# Fitting a nanobody to a MoaD/ThiS family protein

A histidine stands out from a helix of this actinomycete MoaD/ThiS family protein, with acidic residues on one side and small nonpolar ones nearby. Our binder, a 120-residue nanobody, is modelled over it.

Target: MSAPTISIRYFAGAASAAGRDEELITSPSPSPSLDGVLEHLAAVRPAVSEVLNRCSFLWGGVAVRDRHAPLHLPPEGGTLDILPPFAGG

Starting nanobody: QLQLVESGGGLVQAGGSLRLSCTASGFPRFMGWFRQGPGKEREFVASITVRSGFTYYADSVKGRFTISRDNAKNTLYLQMNSLKSEDTAVYYCAATRSRGGLTAESYDYWGKGTRVTVSS

The predicted pose of the binder on its target:
Amino acid sequence: MSAPTISIRYFAGAASAAGRDEELITSPSPSPSLDGVLEHLAAVRPAVSEVLNRCSFLWGGVAVRDRHAPLHLPPEGGTLDILPPFAGG
Amino acid sequence: QLQLVESGGGLVQAGGSLRLSCTASGFPRFMGWFRQGPGKEREFVASITVRSGFTYYADSVKGRFTISRDNAKNTLYLQMNSLKSEDTAVYYCAATRSRGGLTAESYDYWGKGTRVTVSS
């Protein structure tokens, strides 16, 4: 493992918008922010950008409350789950 | 208004290196380099997210070009190594305060360009 990676998992409508259920990205740092990761995803997949505005996010299974705080990215990599809203709007 | 000023272009032999610079007068979210060769459409070369540091490269330059940024100087760099004749072009610095991307349509602000000529 020469560079830290993030496994992106898209669920439901987010997967439809992304055209895939998952992808791997390489982080430019060991402590990226959620906002930075989302900025990257929107840049490489413009079709997903609007859905991302309405999603919630789990980092290693834990909900992310502050999109600007650094995420801890361990050497073995991290997982970001992208969960679109359900009912109730 | 955001202004972009490129420098560092010139004549270089194939296999050589050049470093381009672009100084911004403002706070963009994305910056990048595009190029336009003779008789061709402007094409994406590389870009970087200003705050996060994610980088993107066209397949034709991966492994040879490196984009970077000095945040203190608000300056974007393109290190071009192993230059080939097909890299001959006018290189344009581009920026946006909105969502950037890998196409020229994603960028609102453009420099006047700096010419790079690679001779054999």

Every structure here, and every gain, loss or tie, is a computational estimate rather than a measurement. Numbering is sequential along each chain, with no antibody scheme.

At the start, binder F54 and Y56 both lie against that histidine, target H40. Binder R29 and R51 form salt bridges with target E39 and D35, respectively, while binder F30 rests on target E39 and A43, and binder R99 on target S49. All substitutions are in the binder.

## Trial 1: Y56R/G100A

Y56, just past CDR2, hydrogen-bonds to target H40 and leans on H40 and V44; G100, in CDR3, grazes target A43. The sequence containing Y56R/G100A is predicted to bind more loosely than the start and is dropped. No reliable pose emerges, so contacts cannot tell us which substitution is responsible.

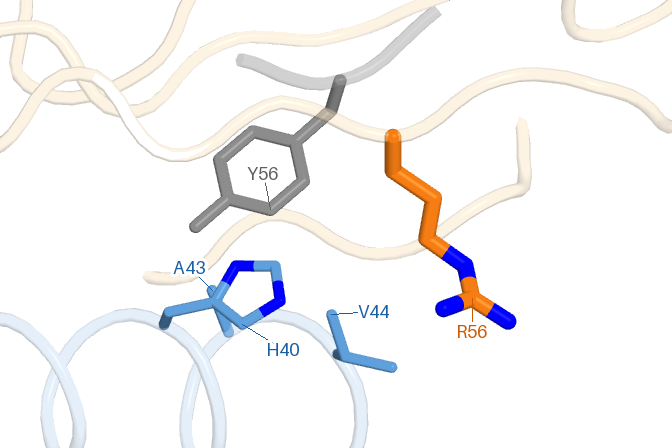
Y56R beside target H40, A43 and V44, with the old side chain gray, the new one orange and target residues blue. Throughout, dashed lines are the polar contacts of just the one model drawn; the discussion ignores those that don't recur across predictions.

## Trial 2: G53E/F54N

In CDR2, G53 brushes target P28, and F54 nestles among target I25, P28, V37 and H40. If the binder takes on G53E/F54N, its engagement is expected to be severely impaired. The pose becomes uncertain. Losing a buried ring could explain this, as could replacing a flexible glycine with an acid.

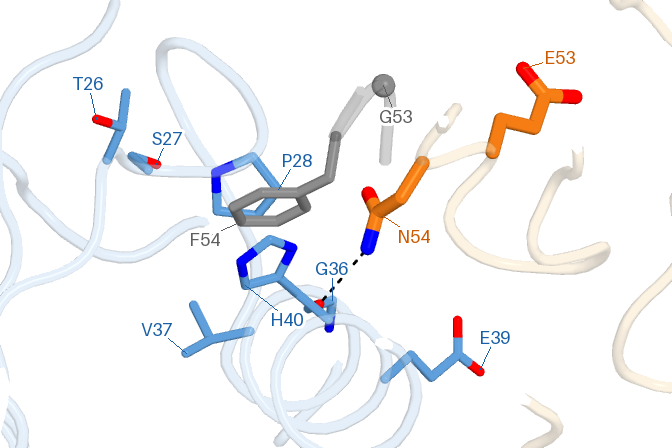
G53E/F54N with target T26, S27, P28, G36, V37, E39 and H40.

## Trial 3: T49L/Y56S

T49, early in CDR2, only just reaches target E39, while Y56 covers target H40 and V44. Evaluating T49L/Y56S gives a tighter predicted binder, and both substitutions carry forward.

L49 lies against target E39 and H40, whereas S56 scarcely meets H40 and V44. Binder F54 gains target P32, but binder F30 leaves target E39 and binder R99 leaves target S49. Leucine may take over some of the tyrosine's packing around the histidine, though the two effects are not separated.

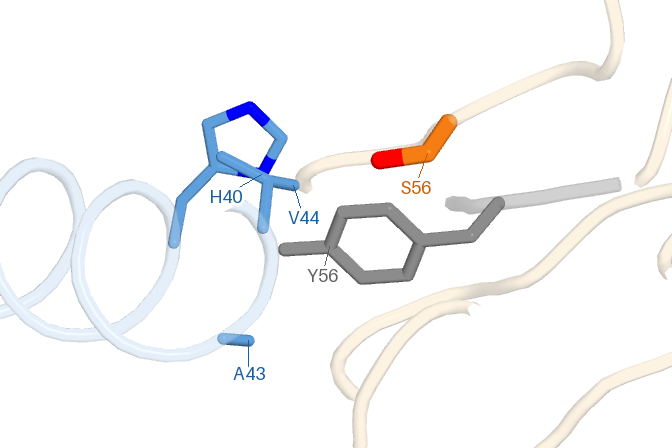
Y56S with target H40, A43 and V44.

## Trial 4: F30L/G101S

F30, in CDR1, rests on target A43, which G101 in CDR3 only skims. In the model, the F30L/G101S variant seems to bind more strongly than the best design so far, and replaces it. S101 now sits against target A43, L30 has no persistent contact, and binder R99 loses a contact with target A42. Perhaps CDR3 covers the alanine more comfortably than CDR1 does.

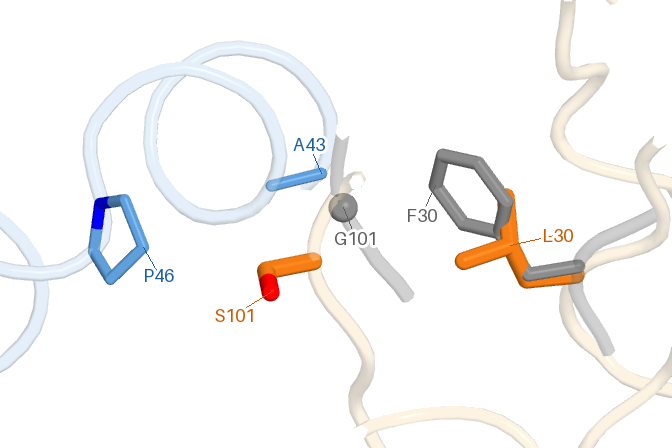
F30L/G101S with target A43 and P46.

## Trial 5: F54W/S101F

F54 now occupies a hollow lined by target I25, S27, P28, P32, G36, V37 and H40; S101 meets target A43. Taken as a pair, F54W/S101F is predicted to bind far less tightly.

W54 gains target I6 and T26 but loses P32, and F101 spreads across target A42, A43 and P46. Binder R99 adds a hydrogen bond to target S49, and binder L102 settles on target A43. These extra contacts do not explain the loss; one or both rings may be too bulky.

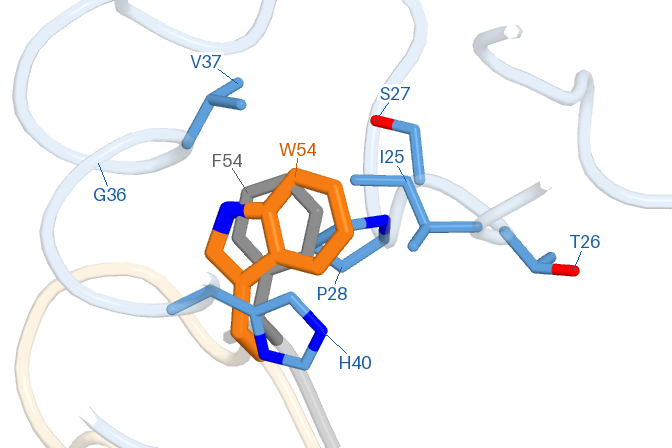
F54W with target I25, T26, S27, P28, G36, V37 and H40.

## Trial 6: L49S

L49 lies across target E39 and H40. The sequence containing L49S is computed to bind much more loosely. It has no dependable pose, but serine is presumably too small and polar to pack against the glutamate's carbon chain and the histidine ring.

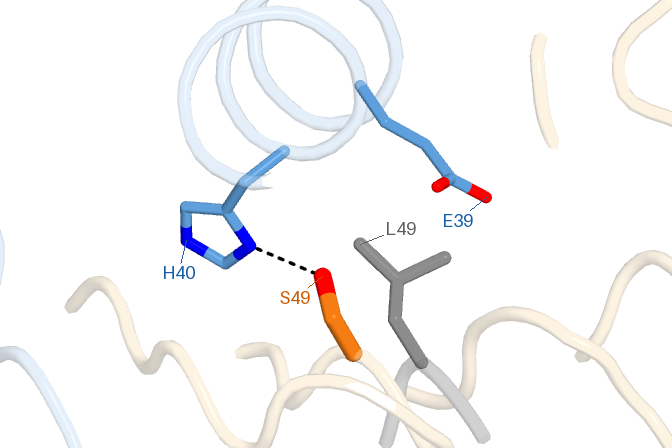
L49S with target E39 and H40.

## Trial 7: R29F/T55M

R29, in CDR1, pairs with target E39, and T55, in CDR2, grazes target H40. With R29F/T55M, predicted engagement is greatly impaired.

The pose shifts: F29 meets target A43, and M55 rests on target T26, their backbones hydrogen-bonded. Binder L49 and R99 reach target A43 and A42, respectively, and binder S56 hydrogen-bonds to target H40. The lost salt bridge may outweigh these gains.

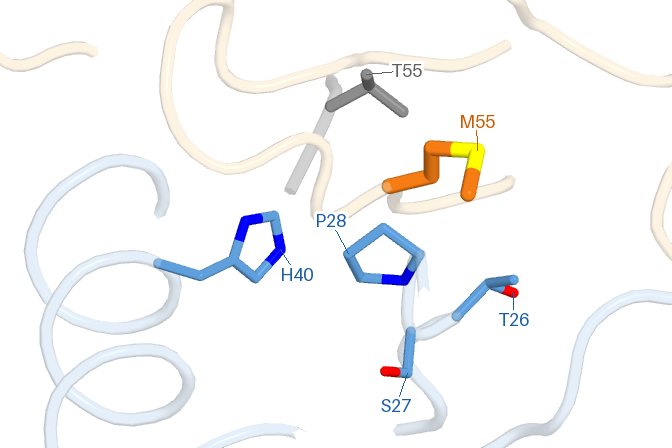
T55M with target T26, S27, P28 and H40.

## Trial 8: F54S

F54 spans the hollow between the target's strand, loop and helix. Here F54S is under evaluation, and the result is a far looser predicted binder. The nanobody cannot be placed with confidence, plausibly because serine leaves that largely nonpolar space empty.

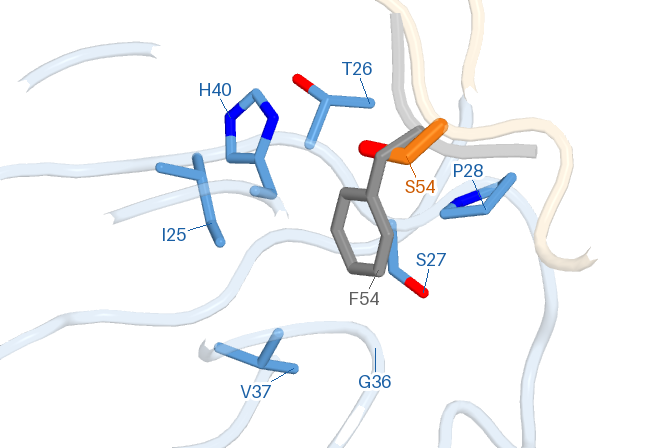
F54S, laid onto the earlier pose, with target I25, T26, S27, P28, G36, V37 and H40.

## Trial 9: S101M

S101 sits against target A43. By computation, the S101M variant seems to bind much less strongly than the best design so far. M101 trades that contact for target P46. Since the variant carrying phenylalanine here also fares badly, I suspect there is room only for a small residue.

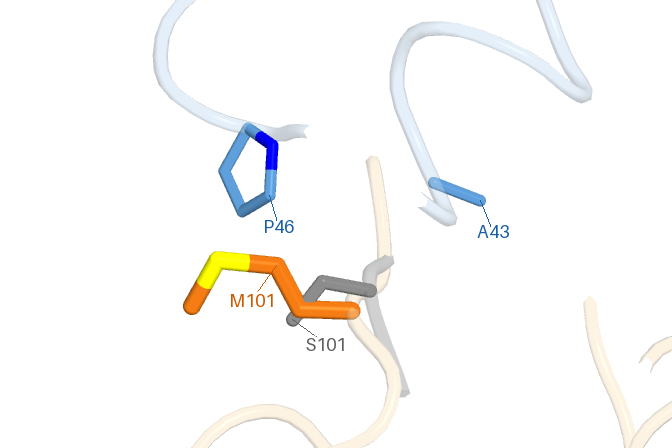
S101M with target A43 and P46.

## Trial 10: S52Y/F54R

S52, in CDR2, lightly touches target P28 and G36 at the rim of the hollow that binder F54 fills. Taken together, S52Y/F54R is expected to bind far less tightly. No settled pose results. Crowding at the rim and charge inside the hollow are both possible causes.

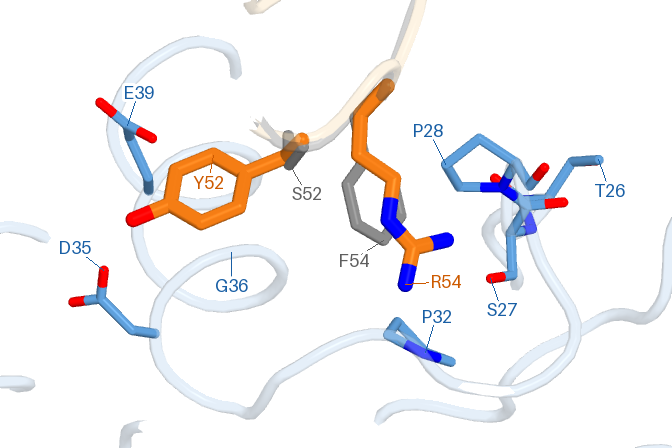
S52Y/F54R, laid onto the earlier pose, with target T26, S27, P28, P32, D35, G36 and E39.

## Trial 11: F54R

Now only F54 changes, giving up its ring against target I25, V37 and their neighbours. The sequence containing F54R is predicted to bind far more loosely. Again the pose is unresolved, so arginine is enough to do the damage, probably because its charge is costly to bury.

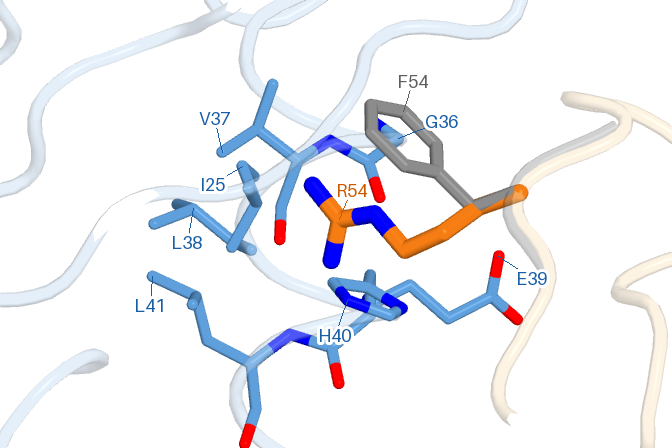
F54R, laid onto the earlier pose, with target I25, G36, V37, L38, E39, H40 and L41.

## Trial 12: R29F

R29 holds its salt bridge to target E39. If the binder takes on R29F alone, modelled engagement drops sharply. No convincing pose remains. Phenylalanine cannot pair with a carboxylate, which suggests that the bridge matters both here and in trial 7.

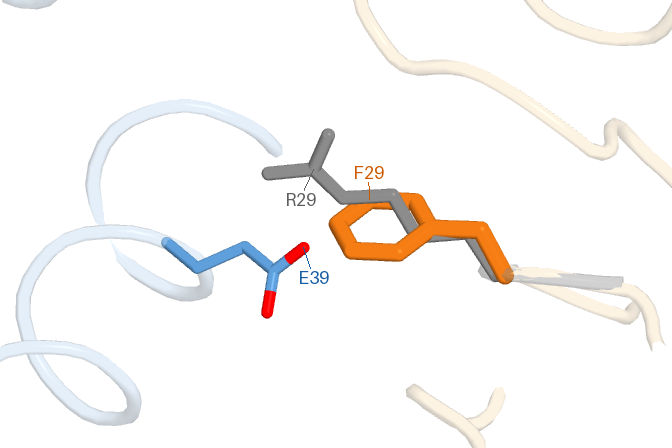
R29F, laid onto the earlier pose, with target E39.

## Trial 13: L30F/L49T

L30 has no lasting target contact, while L49 covers target E39 and H40. L30F/L49T restores two starting residues and gives a binder predicted to be about as tight as the best design so far, which stays.

F30 regains target A43, T49 keeps only target E39, and binder F54 loses target S27. The earlier gains may therefore owe more to Y56S and G101S, unless these reversions offset each other.

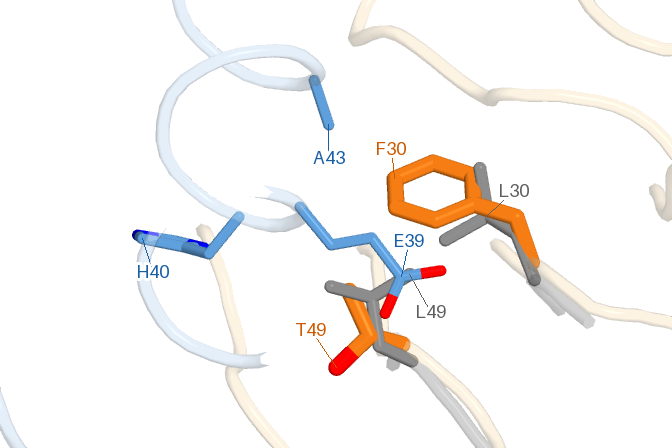
L30F/L49T with target E39, H40 and A43.

## Trial 14: F54H

F54 presses its ring against the hollow's walls, including target P28, V37 and H40. The F54H variant seems, in the prediction, to bind much less strongly. Its placement is uncertain. Aromaticity alone is apparently insufficient, histidine being smaller and more polar than phenylalanine.

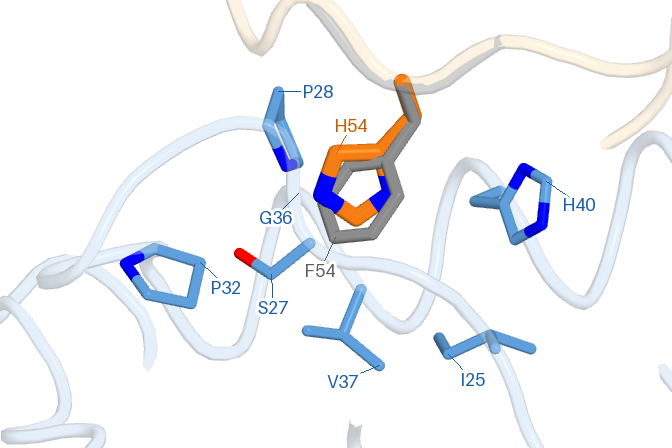
F54H, laid onto the earlier pose, with target I25, S27, P28, P32, G36, V37 and H40.

## Trial 15: L49I

L49 rests on target E39 and H40. Taken alone, L49I is predicted to tighten binding, and it carries forward.

I49 keeps both partners, while binder R99 now lies against target E39 and forms salt bridges with target D35 and E39. Branching nearer the backbone may adjust the fit enough to bring this arginine to the acids.

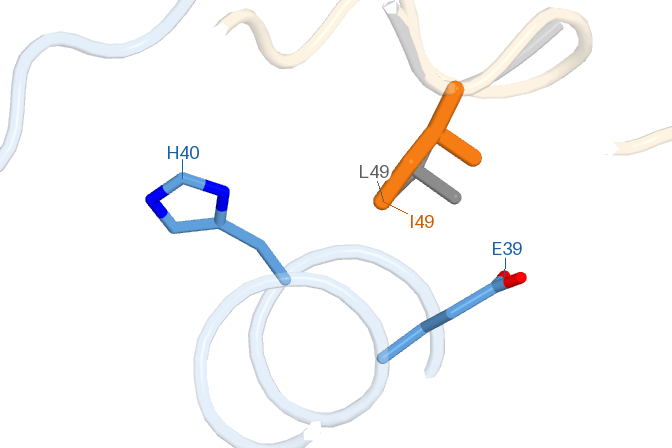
L49I with target E39 and H40.

## Trial 16: I49T/D108K

I49 contacts target E39 and H40; D108, late in CDR3, has no stable partner on the target. The sequence containing I49T/D108K is computed to bind much more loosely.

The pose moves. T49 meets target E39 and hydrogen-bonds to H40, K108 remains unengaged, and binder R99 loses its hold on both acids. That loss is a likely cause, but either substitution could produce it, lysine perhaps by disturbing CDR3.

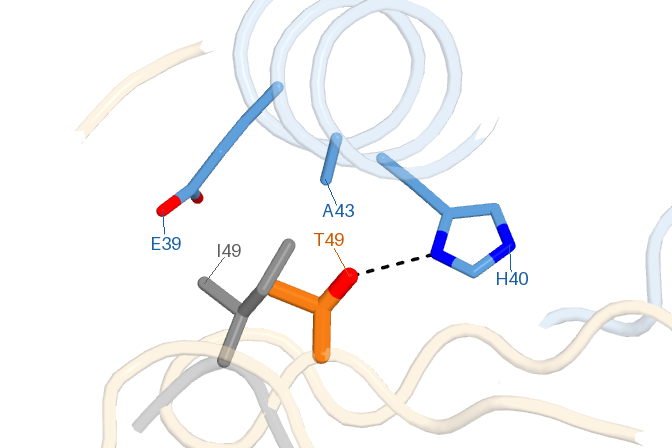
I49T with target E39, H40 and A43.

## Trial 17: R99Q

R99, in CDR3, bridges target D35 and E39. If the binder takes on R99Q, its engagement is expected to be impaired. Q99 merely brushes target E39, A42 and A43, and binder L102 loses its packing against target A43. A neutral amide probably cannot replace the charge pairing.

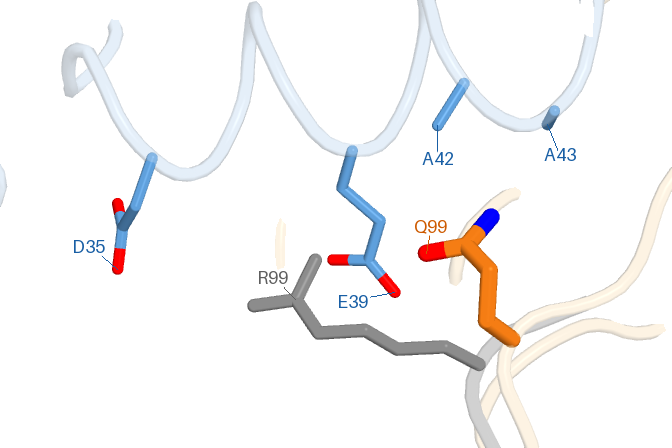
R99Q with target D35, E39, A42 and A43.

## Trial 18: G100F/L102I

G100 skims target A43. L102, also in CDR3, lies on target A43 and V44, with a main-chain hydrogen bond to the A43 backbone. Evaluating G100F/L102I yields a far looser predicted binder.

I102 preserves those contacts, and F100 lands on target E39. Binder R51 gains a salt bridge to that glutamate, while binder R99 loses target D35. The ring may intrude on the charge network, although isoleucine could share the blame.

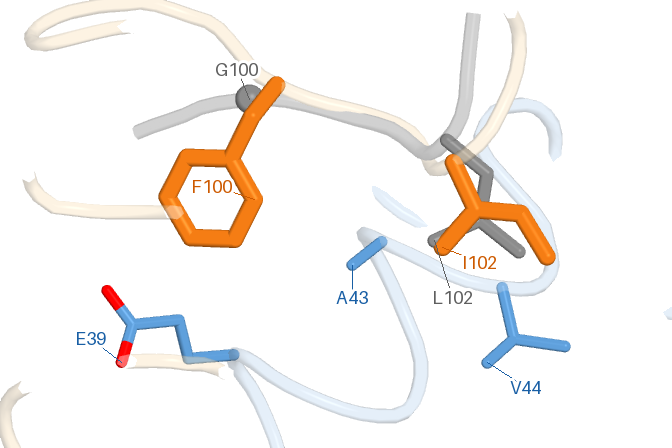
G100F/L102I with target E39, A43 and V44.

## Trial 19: S52A

S52 makes glancing contact with target P28 and G36. The modelled S52A variant seems to bind about as strongly as the best design so far and is not kept. A52 settles on target G36, binder S101 gains target P46, and binder F54 loses target S27. The hydroxyl appears dispensable.

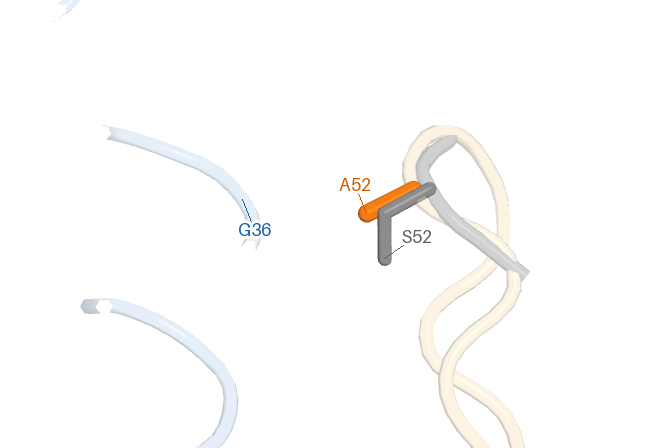
S52A with target G36.

## What this target wants

The best design overall comes from trial 15. It carries F30L/T49I/Y56S/G101S, has a confidently modelled interface, and is predicted to bind far better than the start.

Final nanobody: QLQLVESGGGLVQAGGSLRLSCTASGFPRLMGWFRQGPGKEREFVASIIVRSGFTSYADSVKGRFTISRDNAKNTLYLQMNSLKSEDTAVYYCAATRSRGSLTAESYDYWGKGTRVTVSS

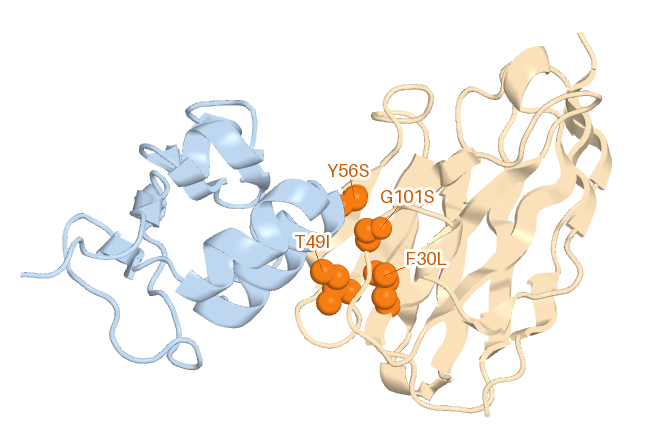
The final complex, with the target pale blue, the binder pale orange and side chains that differ from the start as orange spheres.

The predictions favor phenylalanine at binder position 54, in the hollow beside target H40; every variant with something smaller, more polar or larger there fares much worse. They favor arginines at binder positions 29 and 99, both pairing with target E39 and the latter also with D35. At binder position 49, isoleucine does best against target E39 and H40, serine does poorly, and threonine is tolerated in one of the two pairings that restore it.

Around target A43 and V44, the favored CDR3 keeps G100 and S101 small and lets L102 supply packing and a backbone hydrogen bond. Binder positions 30 and 52 appear to accept modest changes. The predictions argue against removing either arginine's charge, putting bulk at position 101 and possibly 100, or assuming that more contacts mean a better fit.